Nanobody edits against a YCII-related domain protein

The target is a YCII-related domain-containing protein from Alphaproteobacteria, possibly a single domain of it.

Target sequence: MSKFIYVYHGGSKPESEAEQQRVMAAWGAWMEGLGAKLVDGGAPVGLSKTVSASGTADDGGANPISGYSMVDAANHAEAAKMAEGCPIIEDGGSVEVAEVLSM

Starting nanobody: QVQLVETGGGLVQPGGSLRLSCTASGFTSRYNYMYWVRQAPGKGLEWLSGIILAMGMESYARSVKGRFTISRDNAKNTLYLQMNSLQPDDTAVYFCVKDNGKSGGDIEDDYWGQGTQVTVSS

Structure prediction before any mutation:
Amino acid sequence: MSKFIYVYHGGSKPESEAEQQRVMAAWGAWMEGLGAKLVDGGAPVGLSKTVSASGTADDGGANPISGYSMVDAANHAEAAKMAEGCPIIEDGGSVEVAEVLSM
Amino acid sequence: QVQLVETGGGLVQPGGSLRLSCTASGFTSRYNYMYWVRQAPGKGLEWLSGIILAMGMESYARSVKGRFTISRDNAKNTLYLQMNSLQPDDTAVYFCVKDNGKSGGDIEDDYWGQGTQVTVSS
């Protein structure tokens, strides 16, 4: 078992309270399906800043993070497959799946 | 057996505050979508706020955003609704609801508490 970070990108804002409820129920159902493999449910995140040698930019670049979670999976392919059901995908977003390396 | 029990309702003056509690049993609360709904006299059900504790994901109806705060204590298996700046039109029976986990489900198929009365009056 290895640890993987899910980094969420994009997603759309619900237009109605009914859509808001449906989105919440979908995230709950997906996370319930992950079960014990969901190590850290994470959080949605706000707007990014990027700090570099040239200073601080008030953005997250071309593909800013919108949230994160942490999971356990046997390998990268399994972690990616587990992410296929994430509601953010239907909302026009994506899940970046990366292994957290043990040092 | 899923069971939800609301407490903390009562009589309060306009501008006052109350904290509602919902004690849950019969399920693992870590991943669940739970929410609060109210029904004012002679009116239909109004969704107020929901939470997915596993991700810290909260949502609020426009009518209560900024005044109400949803939260959860996992150790106590308890959902809270902190209600501030209460006004007479907040008078209602308040229900704690747990989503049944089915995609596209009807709220009538979810698990409901018995409700707690909140009355805001001078």

The site on the target combines a helical face, from Glu17 to Glu32, with a loop running through Leu38 to Pro44 and the strand residues Tyr8, Tyr68 and Ser69. Numbering is sequential along each chain and follows no antibody scheme. All structures and outcomes here are computed predictions, untested by experiment. Each mutant is compared with the parent, meaning the best design so far.

The first mutant carries A54L in CDR2, where the binder's Ala54 makes a backbone-to-backbone hydrogen bond with the target's Gly41. The edit is predicted to weaken binding. Leucine only brushes the target loop, the hydrogen bond disappears, and the neighboring binder residue Met55 loses the target's Tyr8 and Ala43. The extra bulk probably keeps the two backbones apart.

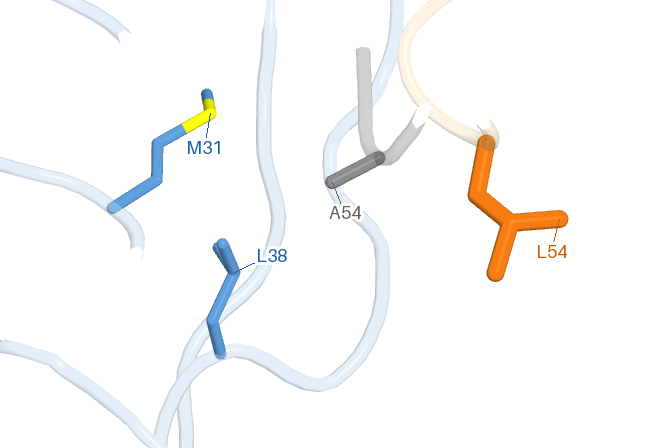
A54L near the target's Met31 and Leu38, with the old side chain gray, the new one orange and target residues blue. The close-ups each come from a single predicted structure, whose polar contacts are dashed; the text counts only contacts that most of the models share.

G50F puts a ring on a CDR2 glycine that only grazes the target's Met24. This is expected to hurt badly, and the nanobody can no longer be placed reliably on the target. There may simply be no room for a large side chain here.

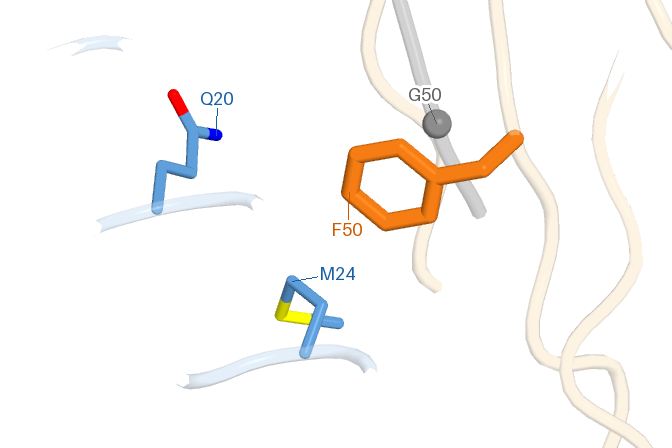
G50F with the target's Gln20 and Met24.

In CDR1, Y33T shortens a tyrosine that rests against Met24 and Ala25 of the target helix. The edit is predicted to be very harmful. No dependable binding arrangement emerges, so the contacts cannot tell us why.

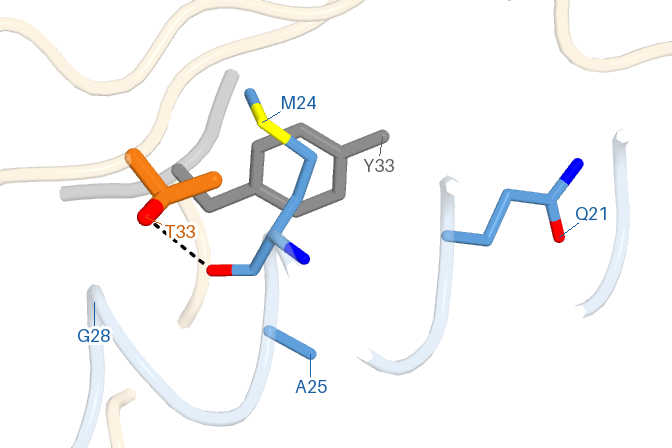
Y33T with the target's Gln21, Met24, Ala25 and Gly28.

Y33W replaces the same tyrosine, over the target's Met24 and Ala25, with a larger aromatic. It is predicted to weaken binding greatly, and the placement is again uncertain. Aromatic character alone seems insufficient at this position.

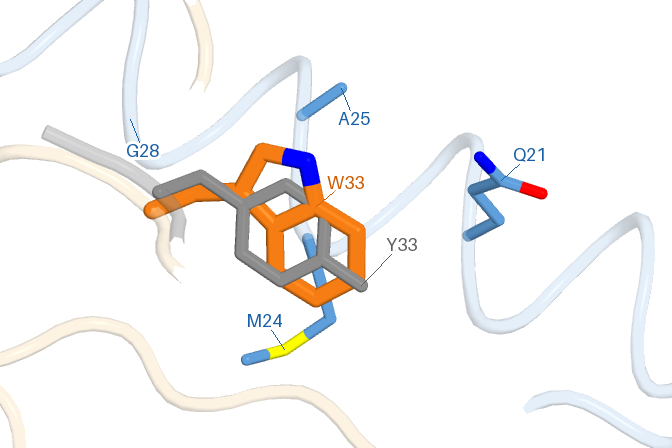
Y33W beside target residues Gln21, Met24, Ala25 and Gly28.

G101P changes a CDR3 glycine that lies just within reach of the target's Ala29 and Glu32. The edit is expected to help, and this mutant becomes the parent. Proline settles against the target's Ala29, while the binder's Tyr33 gains contact with Gln21 on the same helix. Proline offers a small nonpolar surface and restricts the backbone, and either property could contribute.

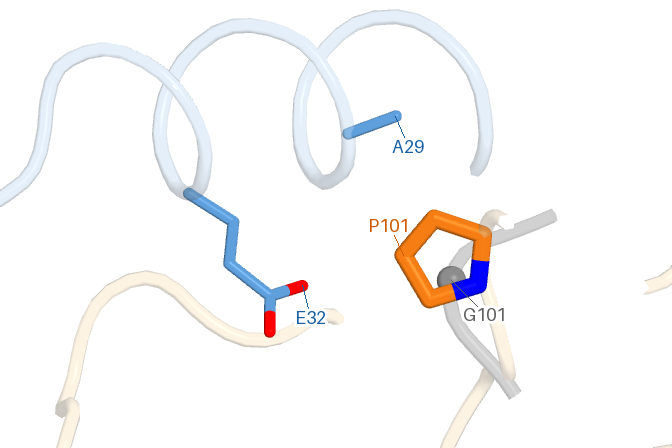
G101P with the target's Ala29 and Glu32.

In the new parent, the binder's Tyr33 lies against the target's Gln21, Met24 and Ala25 and hydrogen bonds to that glutamine. Y33R substitutes a long, positively charged side chain. It is predicted to be very harmful, leaving no trustworthy model of the complex. A flexible, charged group is plausibly a poor match for this uncharged patch.

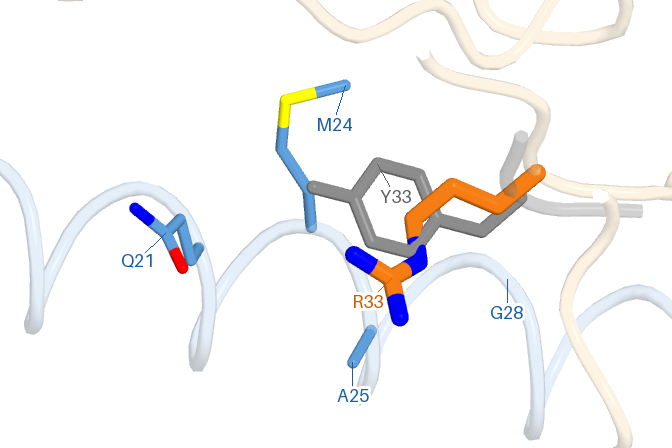
Y33R near the target's Gln21, Met24, Ala25 and Gly28.

Y33V trades that tyrosine, with its hydrogen bond and helix contacts, for a small branched residue. This is expected to hurt, though less than the earlier replacements. Valine reaches only the target's Met24, and the binder's Ile52 and Pro101 lose the target's Gly28 and Ala29, respectively. New contacts from the binder's Ser59 and Tyr60 to the target's Gln20 may soften the loss.

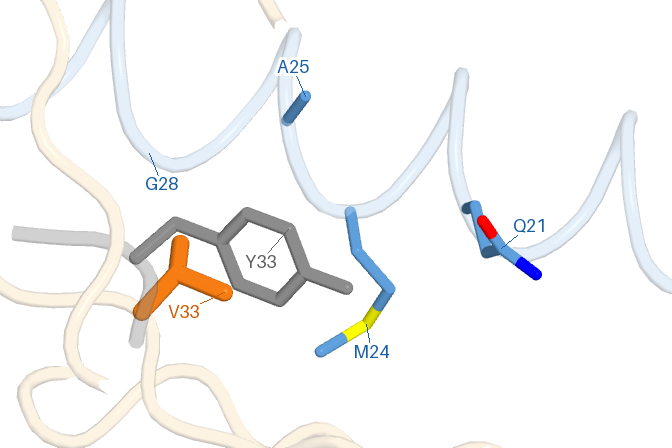
Y33V with the target's Gln21, Met24, Ala25 and Gly28.

Y33F removes only the hydroxyl from the tyrosine that hydrogen bonds to the target's Gln21. The edit is predicted to weaken binding sharply. The ring touches the same target residues, but the hydrogen bond is gone, and the binder's Met55 loses the target's Tyr8. The hydroxyl appears to matter, yet valine lacks it too and fares less badly, an order the contacts do not settle.

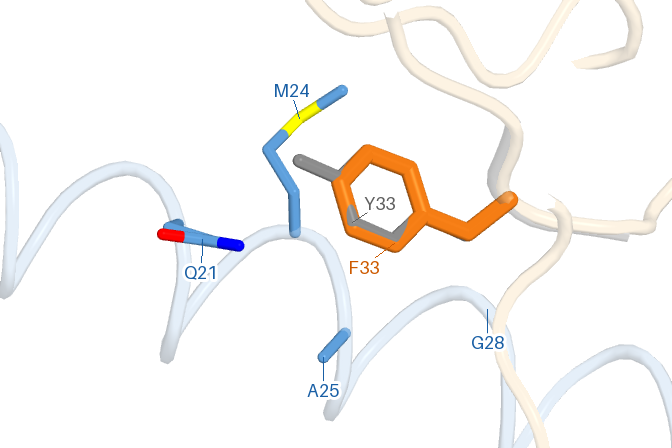
Y33F beside target residues Gln21, Met24, Ala25 and Gly28.

M55F alters a CDR2 methionine that sits among the target's Tyr8, Trp27, Met31, Gly41 and Ala43, where helix, loop and strand meet. It is predicted to strengthen binding and is carried forward alongside G101P. Phenylalanine keeps those partners and adds the target's Gly42 and Pro44. A broad, rigid ring probably fills this largely nonpolar pocket better than a flexible chain.

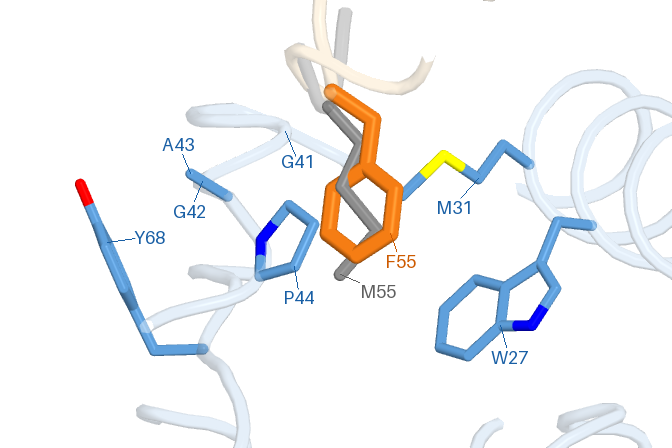
M55F among the target's Trp27, Met31, Gly41 to Pro44, and Tyr68.

F55L puts leucine in place of that ring, which spans the target pocket from Tyr8 and Trp27 to the loop. The edit is expected to hurt a great deal. Only the target's Met31 and Gly41 remain in contact, suggesting that a side chain here needs reach as well as hydrophobicity.

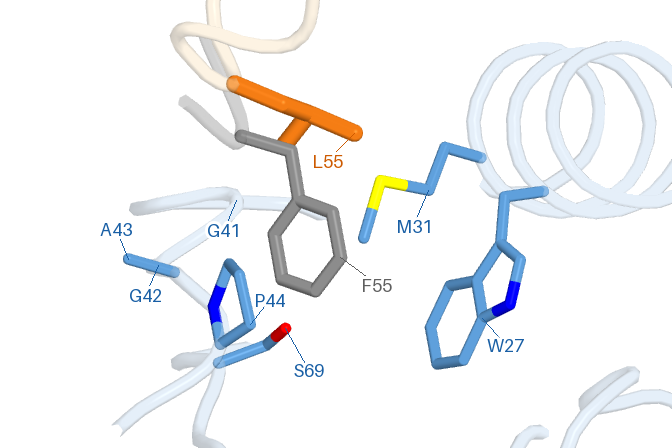
F55L among the target's Trp27, Met31, Gly41 to Pro44, and Ser69.

With F55T, the same pocket-filling ring gives way to a small polar residue. This is predicted to be harmful, though less so than leucine. Threonine touches the target's Met31, Gly41 and Gly42 but misses the aromatic residues. Some compensation may come from the binder's Met57 meeting the target's Pro44, and from a backbone hydrogen bond between the binder's Tyr60 and the target's Gln20.

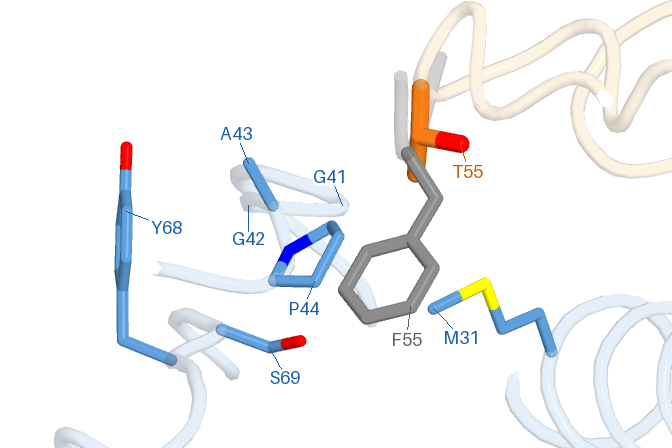
F55T with the target's Met31, Gly41 to Pro44, Tyr68 and Ser69.

R30Q removes the charge from a CDR1 arginine that, in this parent, only skims the target's Val39. The edit is predicted to be harmless but brings no clear gain, so the parent keeps arginine. Glutamine makes no lasting contact, which fits a position at the edge of the interface.

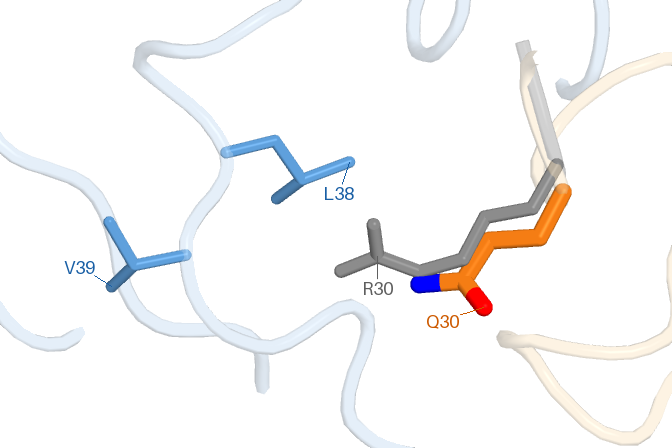
R30Q near the target's Leu38 and Val39.

F55V places a short, branched hydrocarbon where the binder's phenylalanine meets the target's Tyr8, Trp27, Met31 and loop. It is predicted to weaken binding greatly. Valine retains only the target's Gly41, probably leaving much of the pocket empty. Since the similarly sized threonine costs less, size cannot be the whole explanation.

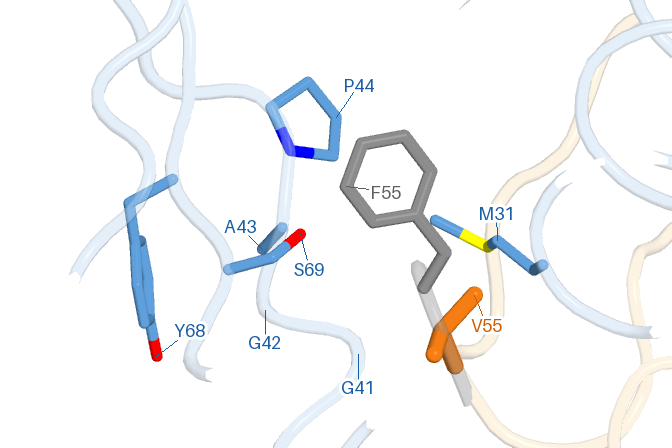
F55V with the target's Met31, Gly41 to Pro44, Tyr68 and Ser69.

Y31A cuts a CDR1 tyrosine back to a methyl group. In the parent, this tyrosine contacts the target's Met31, Leu38 and Gly41 and hydrogen bonds to the backbone of that leucine. The edit is predicted to strengthen binding greatly, and it joins G101P and M55F in the parent. Alanine itself hardly reaches the target's Glu32, but the binder's Asn32 now lies against the target's Gly28. The binder's Trp47 also shifts from the target's Glu17 to Gln21, which the binder's Tyr33 releases. Removing the ring may let the nanobody sit better along the helix, so even a side chain with good contacts can be an obstacle.

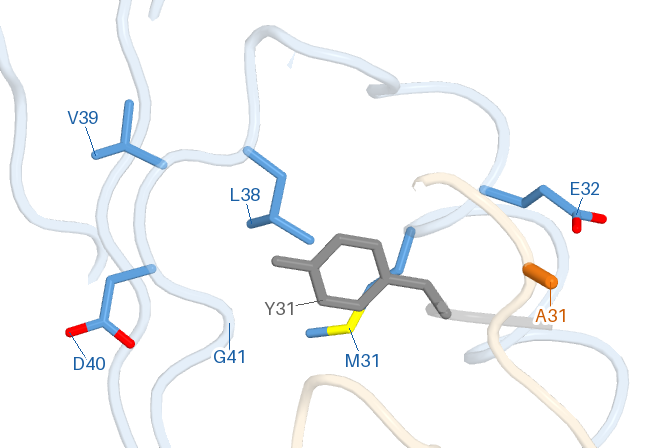
Y31A with the target's Met31, Glu32 and Leu38 to Gly41.

Next door, N32Y enlarges the binder's asparagine, which rests on the target's Gly28 and Met31. This is expected to hurt. Tyrosine loses both contacts and merely grazes the target's Glu32, although the binder's Ala31 picks up the target's Met31. A glycine on a helix allows a close approach, which likely suits the smaller residue.

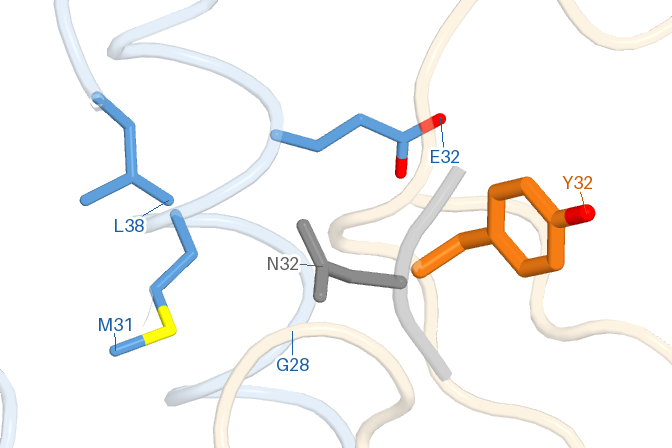
N32Y near the target's Gly28, Met31, Glu32 and Leu38.

M57Y brings an aromatic ring to a CDR2 position where methionine lies against the target's Met24 and Trp27. The edit is predicted to be very harmful. Tyrosine keeps the target's Met24 and reaches Pro44, but both it and the binder's Phe55 are out of contact with the target's Trp27. The stiffer side chain seems to disturb the fit around that tryptophan.

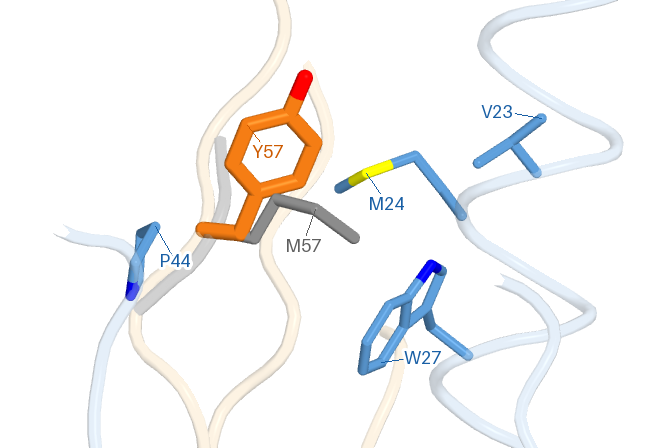
M57Y with the target's Val23, Met24, Trp27 and Pro44.

G56W replaces a CDR2 glycine that lightly touches the target's Pro44. It is expected to hurt severely. Tryptophan only skims the target's Gly42, Ala43 and Pro44, and the binder actually gains contacts elsewhere, so the contacts do not explain the result. Perhaps this turn needs the backbone freedom of glycine.

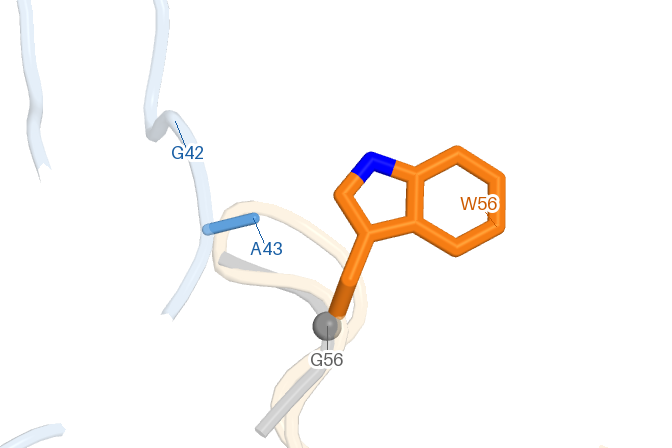
G56W beside the target's Gly42 and Ala43.

S59L swaps in leucine for a CDR2 serine that hydrogen bonds to the target's Gln20 and touches its Met24. The edit is predicted to weaken binding greatly. The nanobody shifts on the target, bringing leucine against the target's Gly28, while the binder's Asn32 loses that glycine and its Trp47 loses the target's Gln21. Leucine's side chain cannot hydrogen bond and is probably too bulky for the original arrangement.

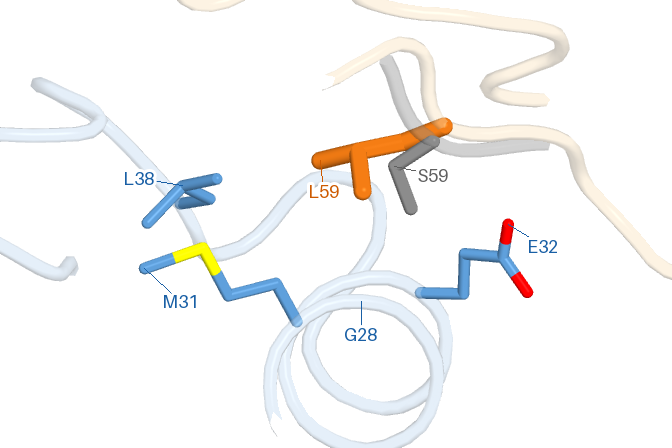
S59L, with the old binder laid onto the new pose, near the target's Gly28, Met31, Glu32 and Leu38.

F55M restores methionine where the parent's phenylalanine contacts the target's Tyr8, Trp27, Met31 and Gly42 to Pro44. This is predicted to be harmful, so phenylalanine stays. Methionine reaches nearly the same target residues, exchanging Gly42 for Gly41. The ring's advantage, seen both with and without Y31A, may therefore lie in its shape and rigidity.

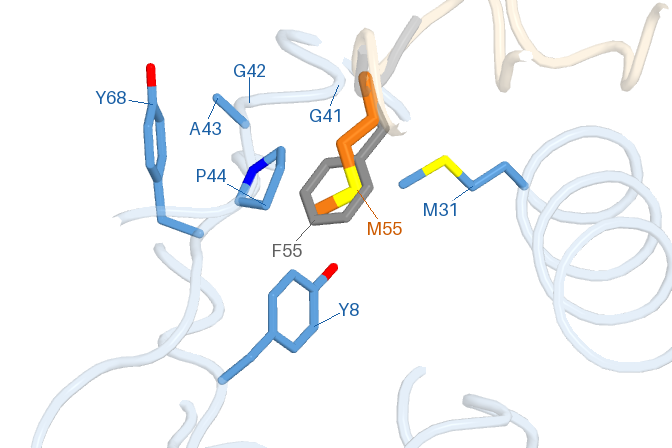
F55M among the target's Tyr8, Met31, Gly41 to Pro44, and Tyr68.

The best design overall combines Y31A, M55F and G101P. It is predicted to bind much more strongly than the starting nanobody, and its interface is modelled with confidence.

Final nanobody: QVQLVETGGGLVQPGGSLRLSCTASGFTSRANYMYWVRQAPGKGLEWLSGIILAFGMESYARSVKGRFTISRDNAKNTLYLQMNSLQPDDTAVYFCVKDNPKSGGDIEDDYWGQGTQVTVSS

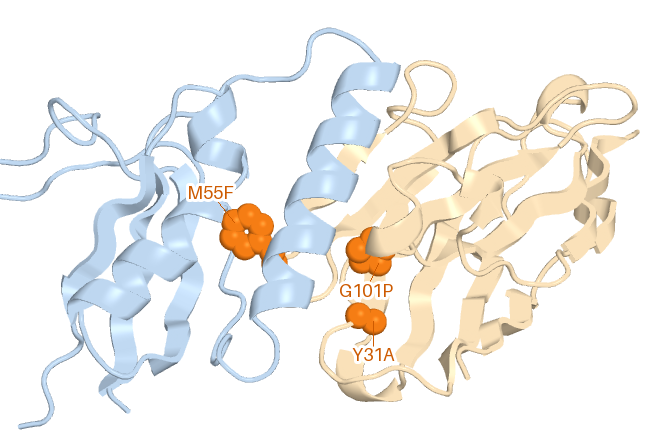
The whole final complex, with the target pale blue, the binder pale orange and the side chains that differ from the start as orange spheres.

For this target, the predictions favor a binder with a nonpolar CDR2 core. Phenylalanine at binder position 55 fills the pocket formed by the target's Tyr8, Trp27, Met31 and loop, while the binder's Ile52 and flexible Met57 cover the target's Met24 and Trp27. Tyrosine at binder position 33, over the target's Met24 and Ala25, is preferred to every replacement tried, although its hydrogen bond is absent from the final model.

Around that core, the predictions favor compact binder residues: alanine at 31 and 54, asparagine at 32, serine at 59 to bond with the target's Gln20, and proline at 101 against its Ala29 and Glu32. The final model also pairs the binder's Trp47 with the target's Gln21, the backbone of its Arg62 with the target's Glu17, and its Lys98 with the target's Glu32 in a salt bridge, though no mutant tests these. Binder position 30 accepts arginine or glutamine. The changes to avoid, by these predictions, are replacing the binder's Tyr33, shrinking its Phe55, putting leucine at 54 or 59, and placing large rings at 31, 32 or 57 or on the glycines at 50 and 56.